# Fitting a nanobody to a helix-turn-helix protein

A helical surface that mixes oily side chains with charged ones poses a chemical problem: covering the nonpolar groups is favorable, but stripping water from their charged neighbors costs energy. The target here, a DNA-binding helix-turn-helix protein from Bacillota, presents such a surface to a 121-residue nanobody.

Target sequence: MPLENIQTIFDNKLKDPQYKESYLKEKAMLASAVAITKAREAAGLTQRELAERSGVPQSTIARIERGYNTSIDTLSKIAFALNKRVKISFI

Starting nanobody: QLQLVETGGGLVKPGGSLRLSCVVSGFSIPDYGFAWVRQAPGKELEWVSSIFGSSGQTYYEDSVKGRFTISTDNAKNTLYLQMSSLKPEDTAVYYCARSFAPIGTDFLDHWGQGTQVTVSS

Folding the sequences together gives this model.
Amino acid sequence: MPLENIQTIFDNKLKDPQYKESYLKEKAMLASAVAITKAREAAGLTQRELAERSGVPQSTIARIERGYNTSIDTLSKIAFALNKRVKISFI
Amino acid sequence: QLQLVETGGGLVKPGGSLRLSCVVSGFSIPDYGFAWVRQAPGKELEWVSSIFGSSGQTYYEDSVKGRFTISTDNAKNTLYLQMSSLKPEDTAVYYCARSFAPIGTDFLDHWGQGTQVTVSS
């Protein structure tokens, strides 16, 4: 399939508001996953060590770092364990 | 700007091996998810493998598990697909793409031009 056909497919799908909402949701969850992984690694912690410090199960941390959904409560526990704070902005 | 370029395709006999490369420009691999997808003549796009998030978690479609390995070299900003034990049914154009889902062909917002892999006697 030519490159322009592939790009047209995605661009056309974005015209559907329901698809666009889902896409933006997946982008936000990846951004959260990347932020958590980077903060944990910068602190020199394994997922198990972060679980111990935060009180969040290791399996939950692993899912979050793979891009799965989580709650503000869970993010706050992780942030506190990493000596960070959660900032929320709508763009 | 944002560009993905695949190389390494070619003609190979059944049982052979190839390594595909995807050089990424304009963004950093550890900040995103990436997938290899393929399309055989007359068929729909098929997801093959992904590497997702900074953790580098990998995923494989069942038919390629144990034969294909996805990896990255972050210093070179390059994504790889090592293919071994190749079969005629692996014949396809292979694309690398930036992905916002850990598996599947949805939410692939940037694509390379593709590289042809042909497995034939």
């Amino acid at each position: 399939m030519p490159l322009e056909n592939i790009q047209t497919i995605f661009d056309n799908k974005l015209k559907d508001p329901q698809y666009k909402e889902s896409y933006l949701k997946e982008k936000a969850m990846l951004a959260s996953a990347v932020a958590i992984t980077k903060a944990r690694e910068a602190a020199g912690l394994t997922q198990r060590e972060l679980a111990e410090r935060s009180g969040v199960p290791q399996s939950t941390i692993a899912r979050i770092e793979r891009g799965y959904n989580t709650s503000i409560d869970t993010l706050s526990k992780i942030a506190f364990a990493l000596n960070k704070r959660v900032k929320i902005s709508f763009i | 700007q944002l560009q993905l370029v695949e190389t390494g395709g070619g003609l190979v006999k059944p049982g052979g091996s190839l390594r595909l490369s995807c050089v990424v420009s304009g963004f950093s691999i550890p900040d995103y998810g990436f997938a290899w997808v393929r399309q055989a003549p007359g068929k729909e796009l098929e997801w093959v493998s992904s590497i997702f998030g900074s953790s580098g978690q990998t995923y494989y479609e069942d038919s390629v598990k144990g034969r294909f390995t996805i990896s990255t070299d972050n210093a070179k900003n390059t994504l790889y697909l090592q293919m071994s034990s190749l079969k005629p049914e692996d014949t396809a154009v292979y694309y690398c793409a930036r992905s916002f889902a850990p598996i599947g062909t949805d939410f692939l917002d940037h694509w390379g031009q593709g590289t042809q892999v042909t497995v034939s006697s």

All structures and outcomes described here come from computation, not from experiment. Residues are numbered sequentially along each chain, without an antibody numbering scheme. Each mutant is made from the parent sequence, meaning the best design so far, and takes its place only by outperforming it.

## 1. D109M

Problem: Suppose D109M is present in CDR3. Is the nanobody predicted to become a poorer binder?

Solution: Yes, a far poorer one. In the parent sequence, D109 rests against target F10 and Y23 and forms a hydrogen bond with Y23. The mutant cannot be placed reliably on the target, so its contacts are unknown. Methionine is a poor hydrogen-bond acceptor, which may contribute.

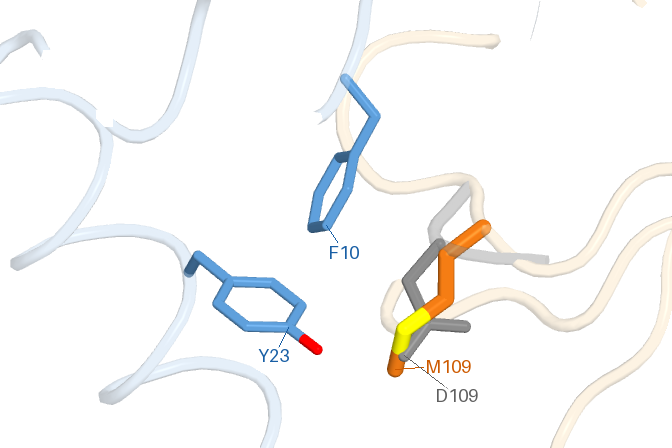
D109M laid onto the parent's pose near target F10 and Y23, with the old side chain gray, the new one orange and target residues blue. Only one of the repeated predictions is pictured each time, with dashes for its possible hydrogen bonds; only those that persist from model to model count as bonds in the text.

## 2. S55K/F107M

Problem: Does the S55K/F107M mutant represent an improvement in predicted binding?

Solution: No, a large regression. S55 in CDR2 only grazes target T37 and E65, whereas F107 in CDR3 nestles among target Y19, S22, Y23 and E26. No dependable model of the mutant complex emerges. Loss of the ring is a plausible cause, but its effect cannot be separated from that of the added lysine.

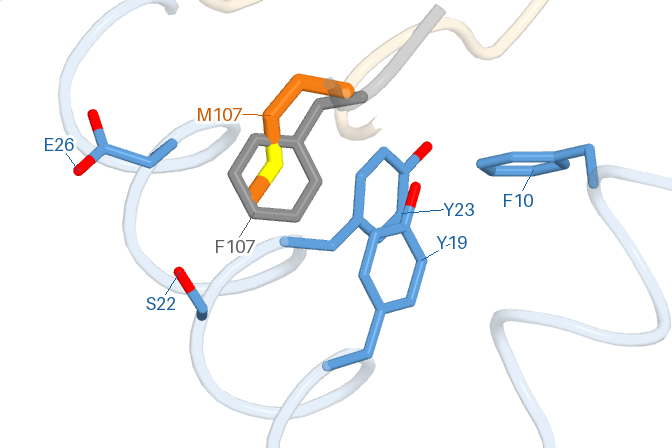
F107M with target F10, Y19, S22, Y23 and E26.

## 3. D109N

Problem: Does D109N strengthen or weaken the modelled complex?

Solution: It weakens it greatly, leaving the binding geometry uncertain. Asparagine is nearly the same shape as aspartate and can still form hydrogen bonds, but it is neutral. This suggests that the charged carboxylate itself matters beside target Y23, perhaps as the stronger acceptor for a tyrosine hydroxyl.

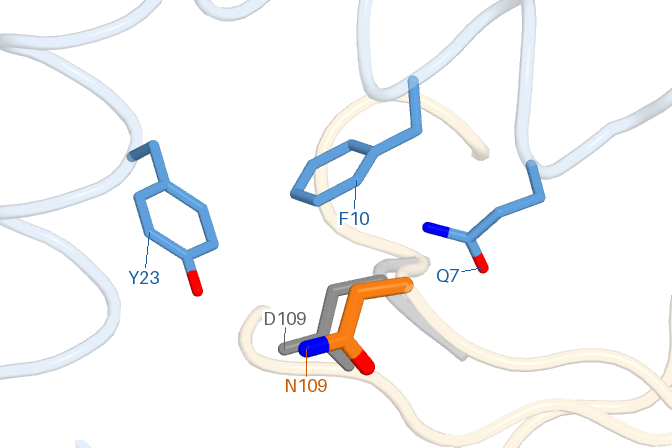
D109N with target Q7, F10 and Y23.

## 4. D31V

Problem: Does D31V bring about stronger predicted binding than that of the parent sequence?

Solution: No, computed binding weakens sharply. D31 in CDR1 forms a salt bridge with target K38. Nonpolar valine cannot pair with a lysine, which probably explains why the mutant has no well-defined placement.

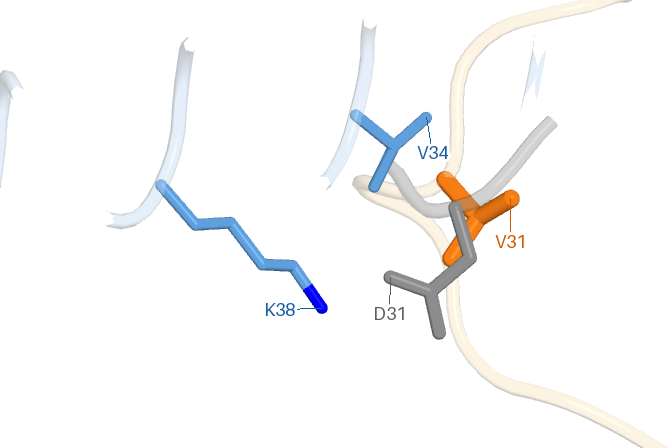
D31V laid onto the parent's pose, with target V34 and K38.

## 5. H110L

Problem: Suppose the nanobody carries H110L. Is it expected to become a poorer binder?

Solution: No, a better one. This CDR3 position makes only glancing contact with target Q7, whether it holds histidine or leucine, so its contacts do not explain the gain. H110L is carried forward into the parent sequence.

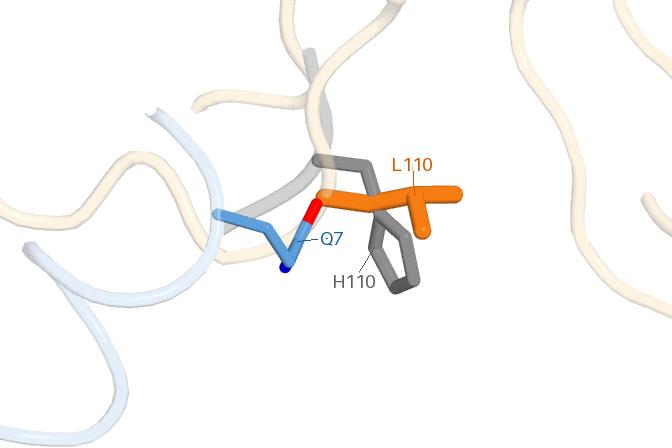
H110L with target Q7.

## 6. F100L/F107N

Problem: Does F100L/F107N represent an improvement in modelled binding?

Solution: No, a severe regression, with no trustworthy structure for the complex. The two CDR3 phenylalanines cover adjoining stretches of the target: F100 lies against Y23, E26, K27 and L30, and F107 against Y19, S22, Y23 and E26. Removing both rings presumably sacrifices much of that coverage, although this pair alone cannot apportion the blame.

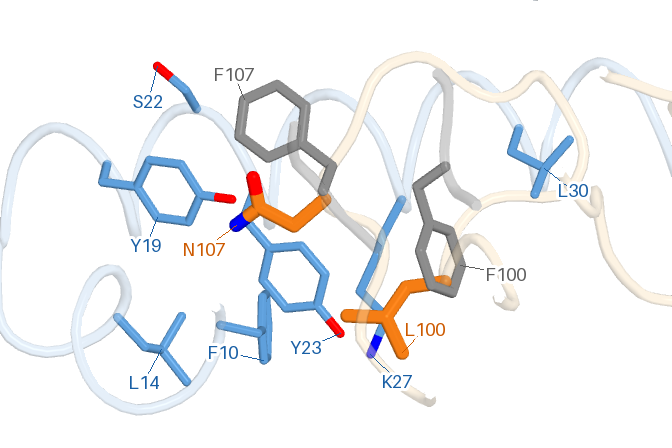
F100L/F107N laid onto the parent's pose, with target F10, L14, Y19, S22, Y23, K27 and L30.

## 7. A101R

Problem: Does A101R strengthen or weaken the predicted complex?

Solution: It strengthens it. Alanine at this CDR3 position hardly reaches target E26. Arginine lies against the glutamate and forms a salt bridge with it, so added reach and complementary charge probably account for the gain. A101R joins H110L in the parent sequence.

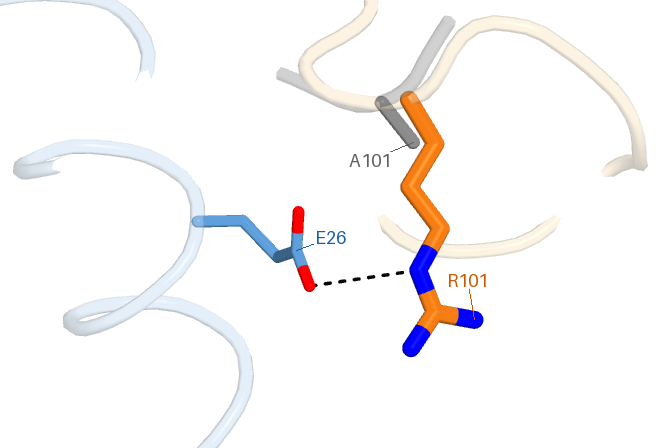
A101R with target E26.

## 8. F100L

Problem: Does F100L alone bring about stronger computed binding than that of the parent sequence?

Solution: No, predicted binding weakens. Leucine keeps the contacts with target Y23, E26 and K27 but loses the one with L30. Hydrophobic character alone appears insufficient, since the smaller side chain spans less of the helix than the phenyl ring does.

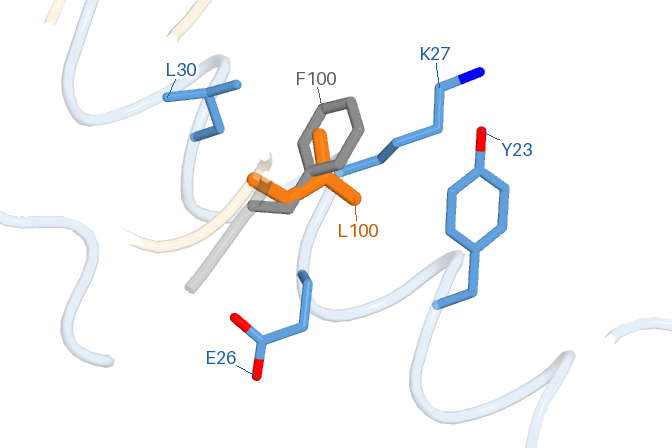
F100L with target Y23, E26, K27 and L30.

## 9. F52L/D109E

Problem: Suppose F52L and D109E are both present. Is the result predicted to be a poorer binder?

Solution: Yes, a much poorer one. In CDR2, leucine touches target R66 just as F52 does. E109 retains the aspartate's hydrogen bond to target Y23 and its backbone hydrogen bond to target Q7, and still leans on F10, but it no longer sits snugly against Y23. Elsewhere, the salt bridge between binder D106 and target K13 disappears. The longer glutamate may displace CDR3, though neither replacement is tested alone.

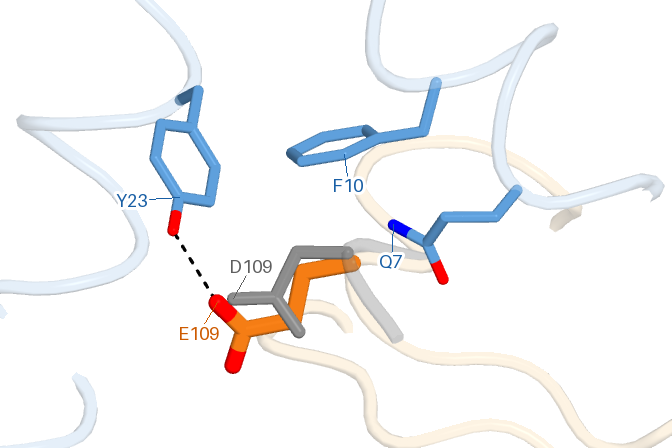
D109E with target Q7, F10 and Y23.

## 10. F100H

Problem: Is the F100H mutant an improvement in predicted binding?

Solution: No, a regression. Histidine keeps contact with target E26, K27 and L30 but gives up Y23, and a contact gained between binder F52 and target L30 does not compensate. Leucine and histidine thus lose opposite ends of the same patch, suggesting that phenylalanine has the size to bridge it.

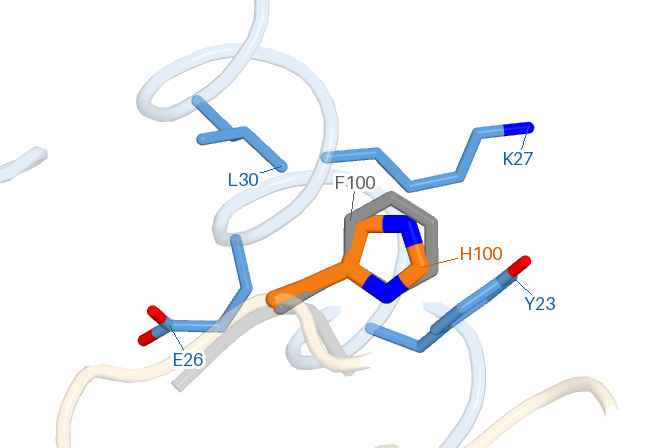
F100H with target Y23, E26, K27 and L30.

## 11. D31Y

Problem: Does D31Y strengthen or weaken the computed complex?

Solution: It weakens it severely. Tyrosine settles against target V34 and K38 and forms a hydrogen bond with E41, but the salt bridge to K38 is gone. Binder F52 and R101 also lose their close fit against target R66 and E26, respectively. Together with D31V, this implies that the negative charge is worth more here than extra contact surface.

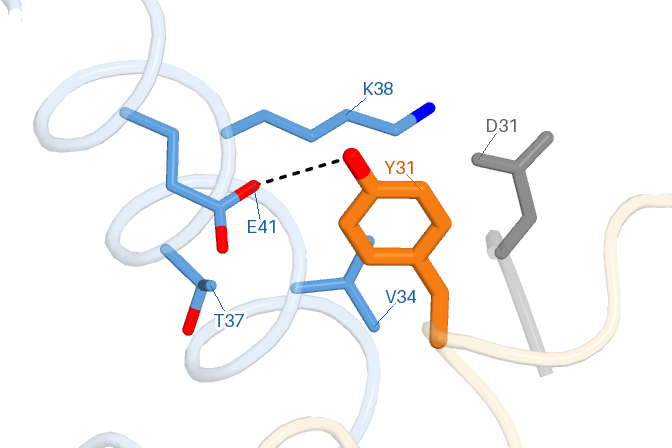
D31Y with target V34, T37, K38 and E41.

## 12. F107N

Problem: Does F107N alone give stronger predicted binding than the parent sequence?

Solution: No, modelled binding weakens drastically, and the mutant finds no convincing position on the target. F107 fits against target Y19, S22, Y23 and E26 and makes a backbone hydrogen bond to Y19. Small, polar asparagine probably cannot fill the space beside the two tyrosines. Unlike the earlier pairs, this mutant ties the loss to position 107 alone.

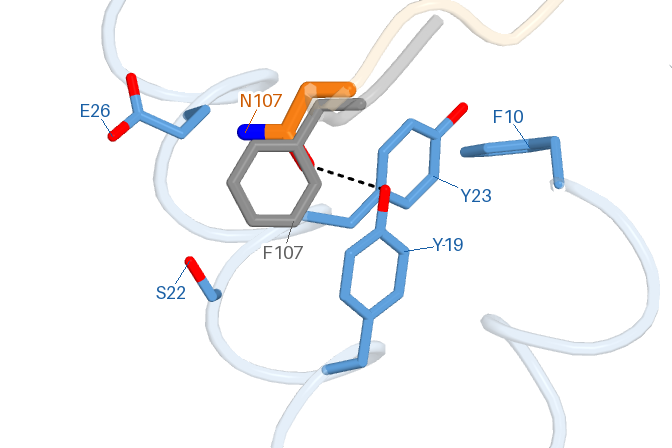
F107N with target F10, Y19, S22, Y23 and E26.

## 13. D109L

Problem: Suppose D109L is introduced. Is the nanobody expected to bind more poorly?

Solution: Yes, far more poorly, and the modelled complex is too uncertain to interpret. Leucine branches as aspartate does and might seem suited to the rings of target F10 and Y23. Its side chain cannot form the hydrogen bond to Y23, however, and nonpolar bulk is apparently no substitute for the carboxylate.

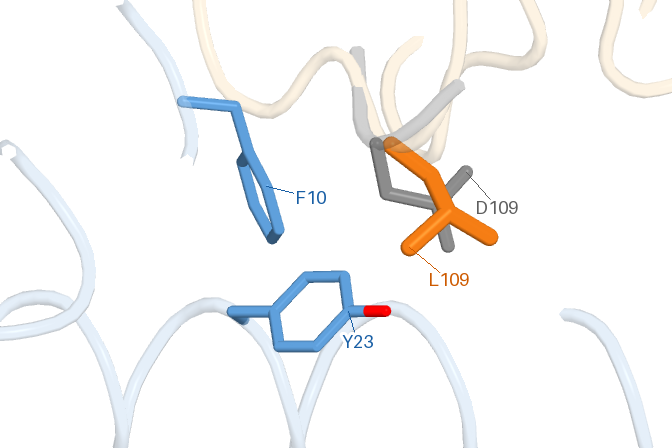
D109L laid onto the parent's pose, with target F10 and Y23.

## 14. D109M

Problem: With H110L and A101R now in the parent sequence, does D109M represent an improvement in computed binding?

Solution: No, it is again a large regression with no reliable bound arrangement. The retained replacements do not appear to make up for removing the aspartate that meets target F10 and forms a hydrogen bond with Y23.

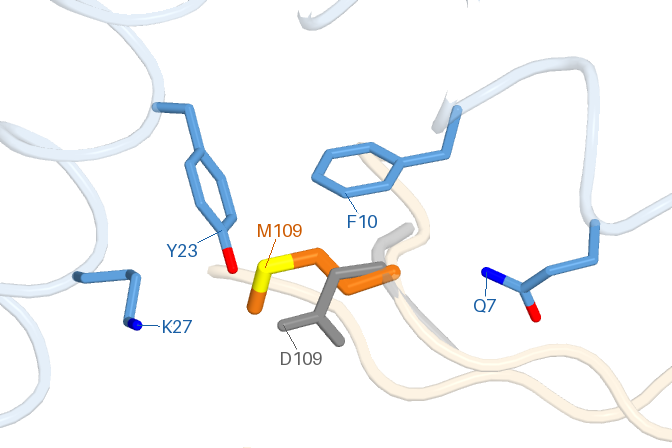
D109M laid onto the parent's pose, with target Q7, F10, Y23 and K27.

## 15. L108R

Problem: Does L108R strengthen or weaken the modelled complex?

Solution: It weakens it. Either residue at this CDR3 position merely brushes target F10, and the differences lie elsewhere. Binder R101 gains a hydrogen bond to the backbone of target G67, but F107 loses its backbone hydrogen bond to target Y19, and framework W111 no longer rests on target Q7. The arginine may act indirectly by shifting the loop.

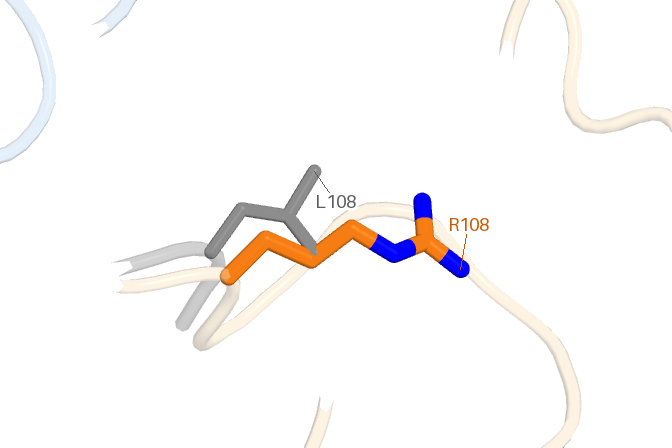
L108R, with no target residue near enough to be drawn.

## 16. F52L/S99A

Problem: Does F52L/S99A bring about stronger predicted binding than that of the parent sequence?

Solution: Yes, stronger binding is predicted, and both replacements are kept. Position 52 in CDR2 still contacts target R66, and position 99 in CDR3 still only skims target L30, so the contacts neither explain the gain nor assign the credit. Because F52L is tolerated here, D109E becomes the likelier cause of the loss in mutant 9.

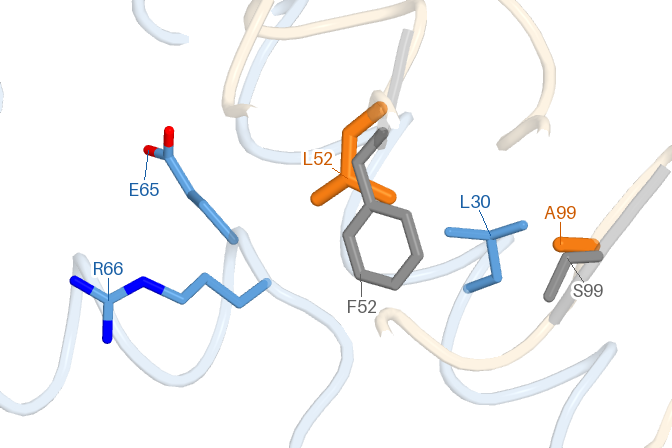
F52L/S99A with target L30, E65 and R66.

## The resulting design and what the target favors

The best design overall carries F52L/S99A/A101R/H110L. It is predicted to bind far better than the starting nanobody, and its interface is modelled with confidence.

Final nanobody: QLQLVETGGGLVKPGGSLRLSCVVSGFSIPDYGFAWVRQAPGKELEWVSSILGSSGQTYYEDSVKGRFTISTDNAKNTLYLQMSSLKPEDTAVYYCARAFRPIGTDFLDLWGQGTQVTVSS

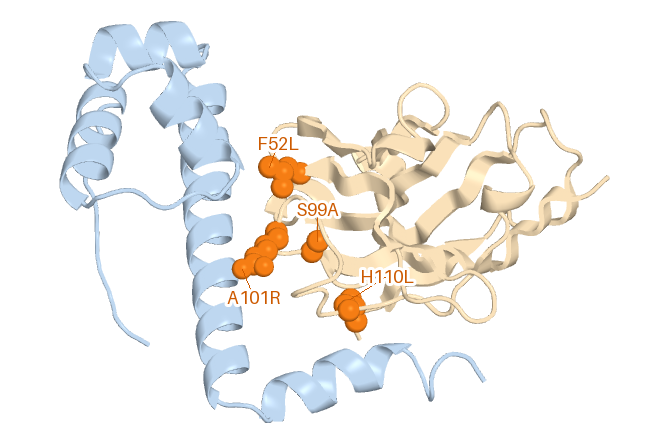
The whole final complex, with the target pale blue, the binder pale orange and the side chains that differ from the start as orange spheres.

The predictions favor an interface centered on CDR3, with phenylalanines at binder positions 100 and 107 covering the target helix from Y19 to L30. Beside them, position 109 favors aspartate, apparently for both its charge and its short reach toward target Y23. Framework L45, Y95 and W111 gather around target I6, although no mutant tests them.

Around this core, the models favor complementary charges: binder D31 opposite target K38, and binder R101 opposite target E26. Binder D106 also pairs with target K13, but is never itself replaced. Nonpolar residues suit the lighter contacts, with leucine at 110 and the combination of leucine at 52 and alanine at 99.

The predictions argue against smaller or more polar side chains in place of the two CDR3 phenylalanines, neutral or longer ones at 109, and arginine at 108. They also discourage trading the salt bridge at 31 for a larger area of contact.